# Mutating a nanobody against phosphoribosyl-AMP cyclohydrolase

The target is bacterial phosphoribosyl-AMP cyclohydrolase: MDLKFDEKGLVTAVVTDSRTAELLMVAHMNAEAYAKTLETRETHFWSRSRQELWHKGATSGNTMKVVEVHVDCDKDAVWLKVEPAGPACHTGARTCFFTQVG

The starting nanobody, numbered sequentially rather than by an antibody scheme, is: EVQLVESGGGVVQPGGSLRLSCAASGFTLSDYGGYWYRQAAGIERELIASILTTGRTLYVDSVKGRFTISRDNSENTMYLQMNSLRAEDTGLYYCTASRLLTSPENYGKYEKYWGQGTLVTVSS

The two are predicted to dock like this:
């Protein structure tokens, strides 16, 4: 499935645990990140702050194996159902959503 | 020696066609994801077409419907058929091949090869 990338060449990627449905992280993908995620079945993102391709977990070993890839009806967002090898957040937390404000 | 060599670039009129070739030697191309990038003057290199090891193809909007990526495993070569060419397609075209290394000592690293580029000029 080809995606509709925005003006900056990006789509939103939403990542959930395939077993528990827990929201793990939200990130962005460019065309290369999307292609490499599909090819390797490991999540790749585009880092807006570093302006570089990011293979999640490549250094730490906390990779996320892609089980399912879904595209929204407008083709501008991707939902990745994954099996995480370890914590999804760079802080060591299981998810990047560890602060509740409401 | 490991090489990717692009060929088939040249000068073509708007609306014309070119077929780019990317011949691999020293490795089996079908074991790698194959990719075409384009770099126009003053612009960063952009991915325009992909062919995965499964044979699945992906395109960016600016080329979809006009360009076709393919691979011939018997010739160890991938191709970019470019139809309905426009002035904005002018640029250097690079092929790449990459795969994620699977050995424990190299996990998370890519084996990546780049061609040297072939120039496509679309002008009347």
């Amino acid at each position: 499935m080809d995606l509709k990338f925005d003006e900056k060449g990006l789509v939103t990627a939403v990542v959930t645990d395939s077993r528990t449905a827990e929201l793990l992280m939200v990130a962005h993908m460019n065309a290369e990140a999307y292609a490499k995620t599909l090819e390797t079945r490991e999540t790749h993102f585009w880092s807006r702050s570093r302006q570089e391709l990011w293979h999640k977990g490549a250094t730490s070993g906390n990779t996320m194996k892609v089980v399912e890839v879904h595209v929204d009806c407008d083709k501008d967002a991707v939902w990745l159902k994954v099996e995480p090898a370890g914590p999804a957040c760079h802080t060591g937390a299981r998810t990047c959503f560890f602060t509740q404000v409401g | 020696e490991v090489q990717l060599v692009e060929s088939g670039g040249g000068v073509v009129q708007p609306g014309g066609s070119l077929r780019l070739s990317c011949a691999a030697s020293g490795f089996t191309l079908s074991d790698y994801g194959g990719y075409w990038y384009r770099q126009a003057a003053g612009i960063e290199r952009e991915l325009i077409a992909s062919i995965l090891t499964t044979g699945r193809t992906l395109y960016v909007d600016s080329v979809k419907g006009r360009f076709t990526i393919s691979r011939d495993n018997s010739e160890n070569t991938m191709y970019l058929q470019m139809n309905s060419l426009r002035a904005e397609d002018t640029g250097l075209y690079y092929c790449t091949a990459s795969r994620l290394l699977t050995s424990p000592e190299n996990y998370g690293k890519y084996e990546k090869y780049w061609g040297q580029g072939t120039l496509v000029t679309v002008s009347s």

All structures and changes in binding here are computed, not measured.

## Round 1: tyrosine 32 to phenylalanine, threonine 54 to lysine, arginine 56 to glutamate

After these mutations, predicted affinity is higher, and the variant becomes the incumbent, the design to beat. In the binder's CDR2 loop, Arg56 only grazes target Met1, Tyr34 and Leu38, whereas Glu56 hydrogen bonds to the Met1 backbone. Binder positions 32 and 54 make no lasting contact before or after.

Elsewhere, binder Tyr37 loses its hydrogen bond to target Glu32, and binder Tyr110 its packing against target Thr40. The new bond may help, but no mutation can be credited alone.

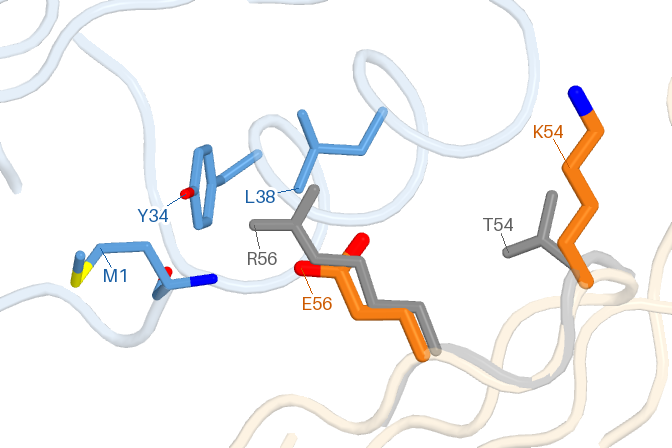
Arginine 56 to glutamate and threonine 54 to lysine, with old side chains gray, new ones orange, and target Met1, Tyr34 and Leu38 blue. Dashes in these pictures mark polar contacts in a single prediction; the text counts only contacts that most of the models share.

## Round 2: leucine 58 to asparagine

Of the incumbent and this variant, the incumbent is predicted to bind far better. Leu58 in CDR2 rests against Tyr34, Ala35 and Leu38 on a target helix, while the variant cannot be placed reliably. A polar amide is probably a poor substitute on this hydrophobic patch.

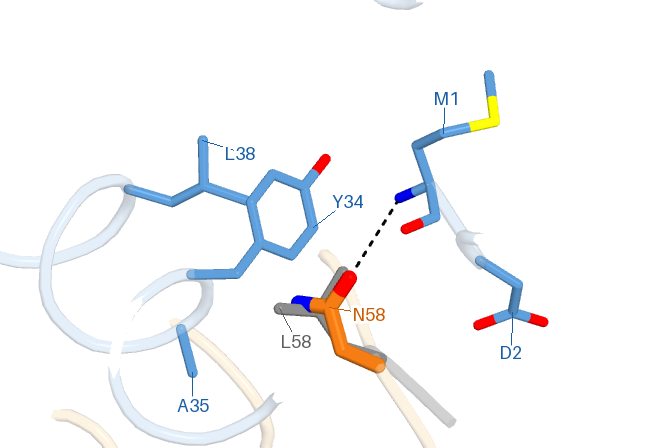
Leucine 58 to asparagine, with target Tyr34, Ala35 and Leu38.

## Round 3: aspartate 31 to glutamate

With this mutation, modelled binding holds steady, and the incumbent stays. Neither side chain at this CDR1 position keeps contact with the target, so lengthening the acid presumably has little to affect.

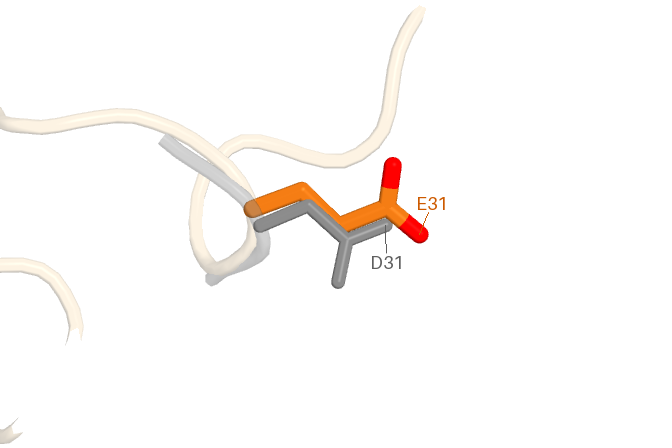
Aspartate 31 to glutamate, with no target residue near enough to draw.

## Round 4: glycine 33 to isoleucine

Predicted engagement of the target strengthens with isoleucine 33, which is carried forward. Gly33 in CDR1 scarcely reaches target Glu39. Isoleucine lies against both Lys36 and Glu39, and binder Leu52 gains contact with target Ala35. Even charged residues have nonpolar carbon stems, and the added side chain plausibly fills a gap beside them.

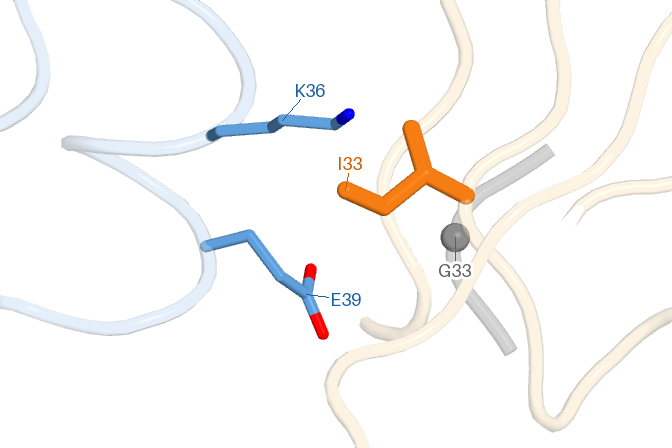
Glycine 33 to isoleucine, with target Lys36 and Glu39.

## Round 5: aspartate 31 to glutamate

After this mutation is repeated on the new incumbent, predicted affinity is about the same. Even with Ile33 nearby, neither acid settles against the target, and the binder keeps Asp31.

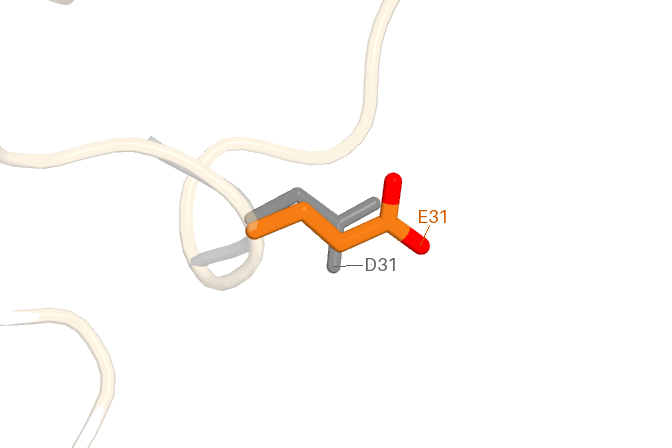
Aspartate 31 to glutamate, with no target residue in drawing range.

## Round 6: leucine 52 to glutamate, threonine 53 to serine, tyrosine 110 to tryptophan

Between this variant and the incumbent, the prediction strongly favors the incumbent. There, Leu52 in CDR2 nestles against target Ala35, Leu38 and Glu39, and neighboring Thr53 hydrogen bonds to that glutamate. Tyr110 in CDR3 leans on target Lys36 and His44, hydrogen bonding to the histidine.

The variant has no trustworthy bound arrangement. An acid beside target Glu39 could be repelled, but the smaller serine or bulkier tryptophan may also contribute.

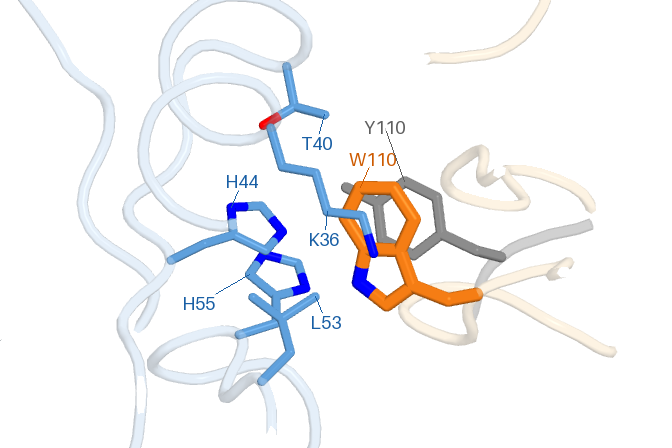
Tyrosine 110 to tryptophan, with target Lys36, Thr40, His44 and His55.

## Round 7: lysine 112 to arginine

With arginine here, modelled binding stays about level, and Lys112 is retained. Either CDR3 residue forms a salt bridge with target Glu32 while sitting near the like charge of target Lys36. Binder Tyr37 regains its hydrogen bond to target Glu32, a reminder that an added contact need not improve a design.

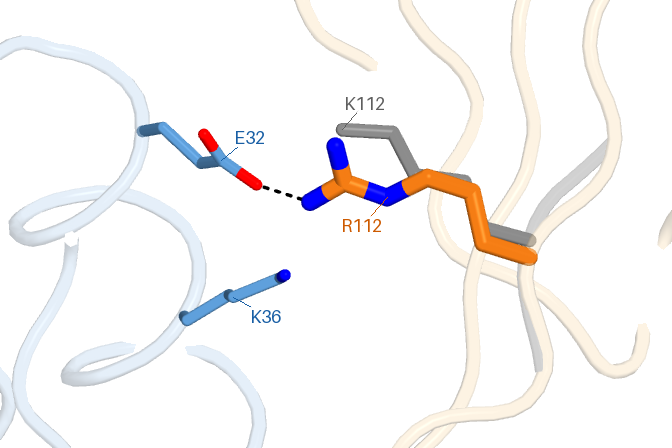
Lysine 112 to arginine, with target Glu32 and Lys36.

## Round 8: leucine 52 to valine

Predicted engagement falls sharply with valine 52, and the incumbent stands. Binder Leu52 spans target Ala35, Leu38 and Glu39, whereas the variant finds no dependable placement. Valine is also hydrophobic, but it is shorter and branches nearer the backbone, which suggests that reach and shape matter here.

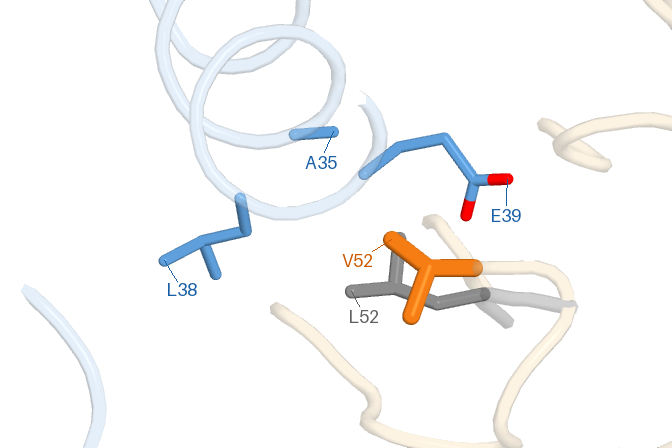
Leucine 52 to valine, with target Ala35, Leu38 and Glu39.

## Round 9: leucine 100 to isoleucine, tyrosine 107 to aspartate, tyrosine 110 to leucine

After these CDR3 mutations, predicted affinity is much lower, and none is kept. In the incumbent, Leu100 sits against target Thr40 and His55. Binder Tyr107 touches target Ala58 and hydrogen bonds to target Glu42, while binder Tyr110 bonds to target His44.

How the variant would sit is uncertain. Removing both tyrosines' rings and hydroxyls, and bringing an acid near target Glu42, are plausible costs that this round cannot separate.

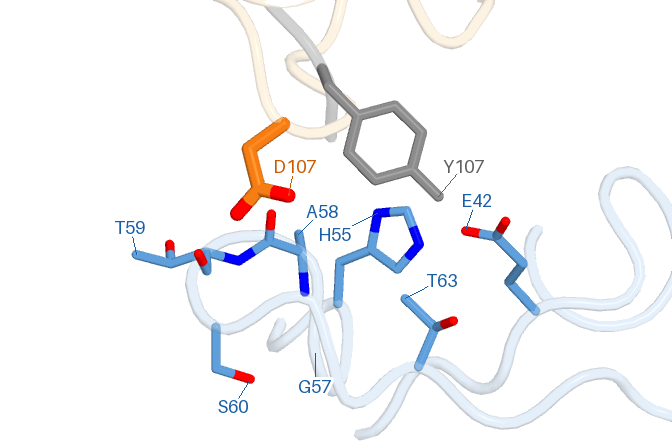
Tyrosine 107 to aspartate, with the variant overlaid on the earlier design's pose beside target Glu42, His55, Ala58 and Thr63.

## Round 10: isoleucine 33 to arginine, tyrosine 35 to glutamate, threonine 53 to isoleucine

Of the two designs, the incumbent is the better predicted binder by a wide margin. Its Ile33 lies against target Lys36 and Glu39, its Tyr35 brushes target Glu32, Ala35 and Lys36, and its Thr53 bonds to target Glu39.

The variant yields no reliable complex, so explanations are tentative. Arginine may be repelled by target Lys36 and glutamate by target Glu32, while isoleucine lacks threonine's hydroxyl.

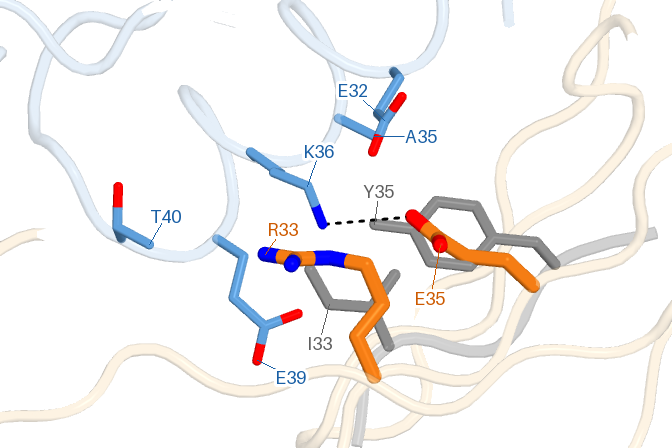
Isoleucine 33 to arginine and tyrosine 35 to glutamate, with target Glu32, Ala35, Lys36 and Glu39.

## Round 11: threonine 53 to histidine, leucine 58 to isoleucine, tyrosine 59 to arginine

With these CDR2 mutations, modelled binding drops steeply, and the variant is set aside. Binder His53 keeps the packing and backbone hydrogen bond to target Glu39 but loses threonine's side-chain bond. Binder Ile58 still meets target Tyr34 and Ala35 but no longer Leu38.

Binder Arg59 preserves tyrosine's packing and backbone bond to target Asp2 and adds a salt bridge, yet binder Lys64 loses its own bridge to that residue. The bridge seems merely to change hands, leaving the losses along the helix uncompensated.

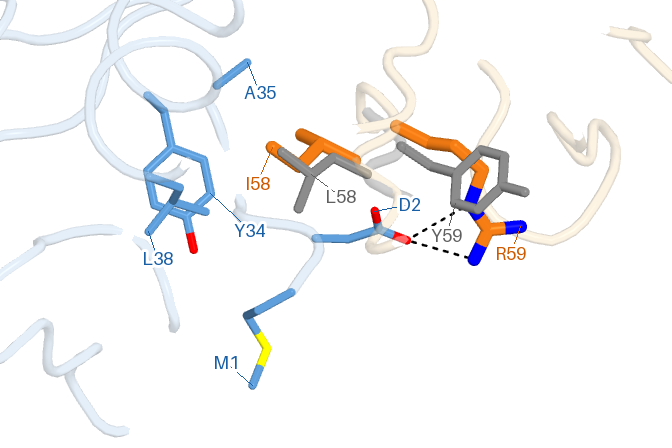
Leucine 58 to isoleucine and tyrosine 59 to arginine, with target Asp2, Tyr34, Ala35 and Leu38.

## Round 12: glutamate 56 to aspartate, glycine 108 to alanine, tyrosine 110 to arginine

Predicted engagement weakens greatly in this variant, so the incumbent remains. Its Glu56 bonds to the target's Met1 backbone, its Gly108 skims target His55 and Ala58, and its Tyr110 rests on target Lys36 and His44.

No convincing placement emerges for the variant. Arginine beside target Lys36 is a reasonable suspect, although the shorter acid or alanine's added methyl could matter too.

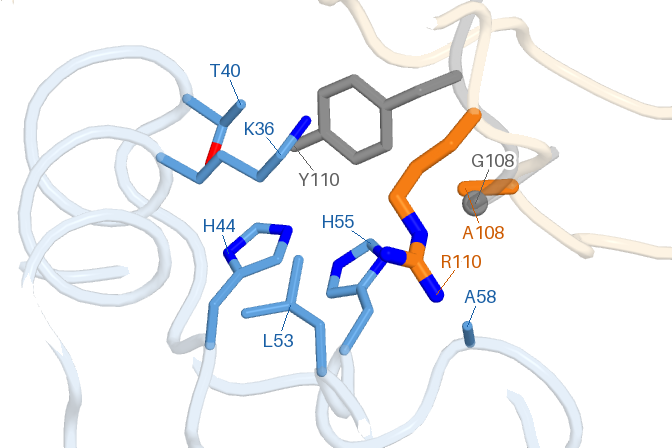
Tyrosine 110 to arginine and glycine 108 to alanine, with target Lys36, His44, His55 and Ala58.

## Round 13: phenylalanine 32 to tyrosine

After this reversion, predicted affinity is essentially unchanged, and the binder keeps Phe32. Neither ring holds a contact with the target, which suggests that this position contributes little to the gain in round 1.

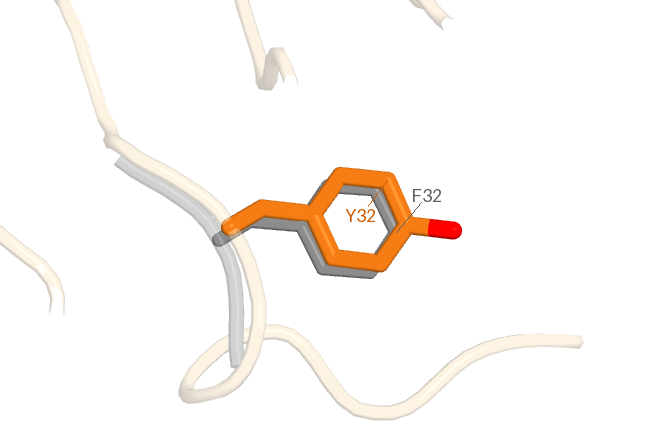
Phenylalanine 32 to tyrosine, with no target residue close enough to show.

## Round 14: serine 98 to aspartate

Of the incumbent and this variant, the variant is predicted to bind better, and it takes over. Ser98 in CDR3 makes only glancing contact with target Lys36, whereas Asp98 forms a salt bridge with it. The new acid also lies near target Glu32, but the attraction apparently outweighs that repulsion.

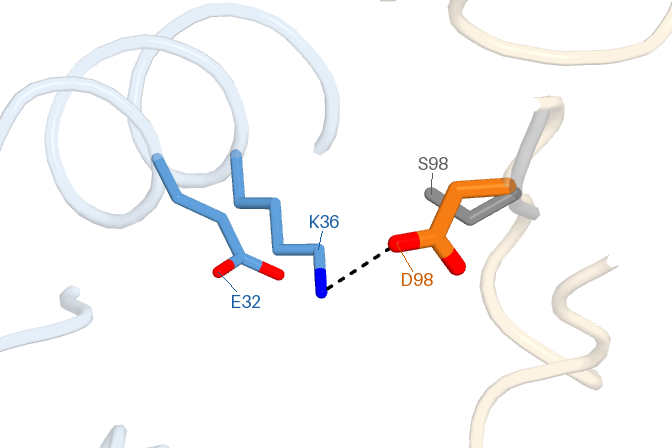
Serine 98 to aspartate, with target Glu32 and Lys36.

## Round 15: glutamate 56 to tyrosine

With tyrosine here, modelled binding holds about steady, and Glu56 stays. In the current incumbent, Glu56 only brushes target Met1 and Leu38. Tyrosine hydrogen bonds to the Met1 backbone and settles against Leu38, so the contacts do not explain the lack of gain.

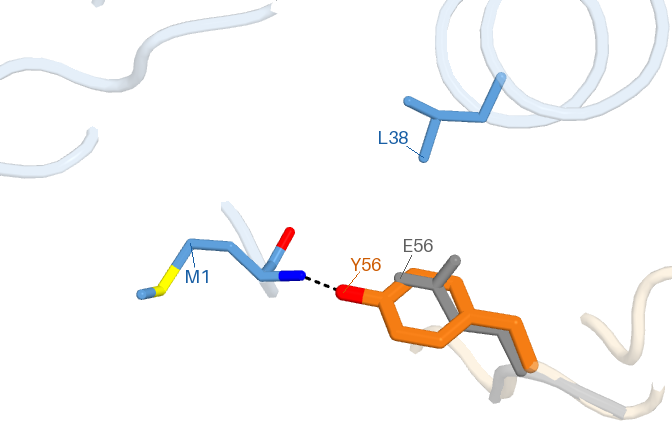
Glutamate 56 to tyrosine, with target Met1 and Leu38.

## Round 16: aspartate 31 to arginine, glutamate 56 to arginine, asparagine 106 to aspartate

Predicted engagement persists much as before, and these mutations are not adopted. Binder positions 31 and 106 lack stable contacts in either form. Binder Arg56 grazes target Met1 and Leu38, as glutamate does, along with Tyr34. This apparent tolerance of a charge reversal cautions against crediting Glu56 for round 1.

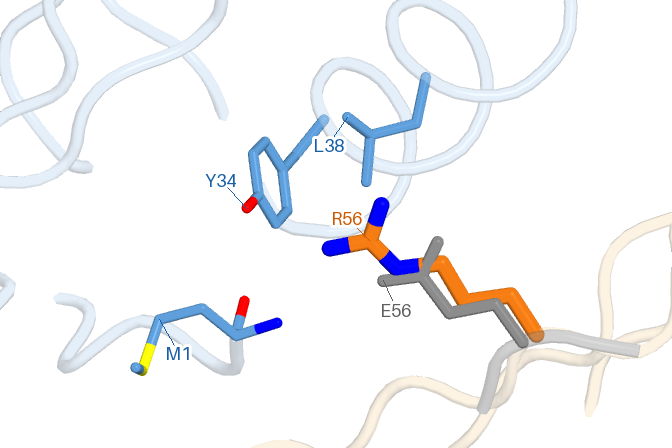
Glutamate 56 to arginine, with target Met1, Tyr34 and Leu38.

## The resulting design

The best design overall is the incumbent from round 14: EVQLVESGGGVVQPGGSLRLSCAASGFTLSDFIGYWYRQAAGIERELIASILTKGETLYVDSVKGRFTISRDNSENTMYLQMNSLRAEDTGLYYCTADRLLTSPENYGKYEKYWGQGTLVTVSS

It carries tyrosine 32 to phenylalanine, glycine 33 to isoleucine, threonine 54 to lysine, arginine 56 to glutamate and serine 98 to aspartate. It is predicted to bind far better than the starting nanobody, with a confidently modelled interface.

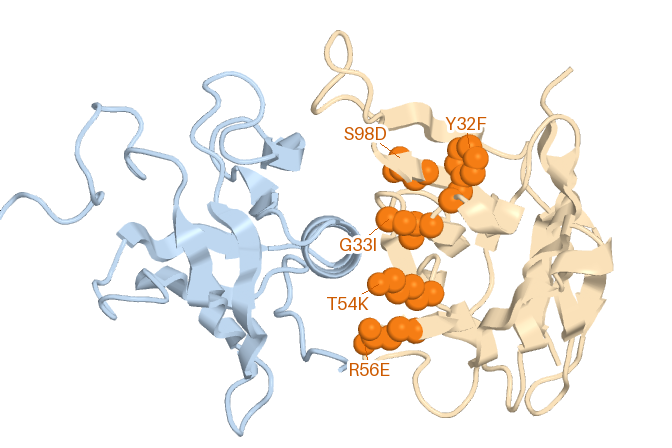
The whole final complex, with the target pale blue, the binder pale orange, and side chains that differ from the start as orange spheres.

## What this target wants from a binder

The predictions favor well-fitted hydrophobic side chains along the target helix from Tyr34 to Glu39: leucines at binder positions 52 and 58, and isoleucine at 33. They also favor complementary charges, with aspartate at binder 98 facing target Lys36, and either lysine or arginine at binder 112 facing target Glu32.

The favored design also keeps Thr53 against target Glu39, Tyr59 and Lys64 against target Asp2, and Leu100, Tyr107 and Tyr110 around target His55, Glu42 and His44. Support for these is less direct, coming from contacts and combined mutations. Binder positions 31, 32 and 56 appear tolerant.

The predictions argue against shortening binder Leu52 or making Leu58 polar and, more tentatively, against removing the hydroxyls at 53, 107 and 110 or introducing a like charge without a compensating partner.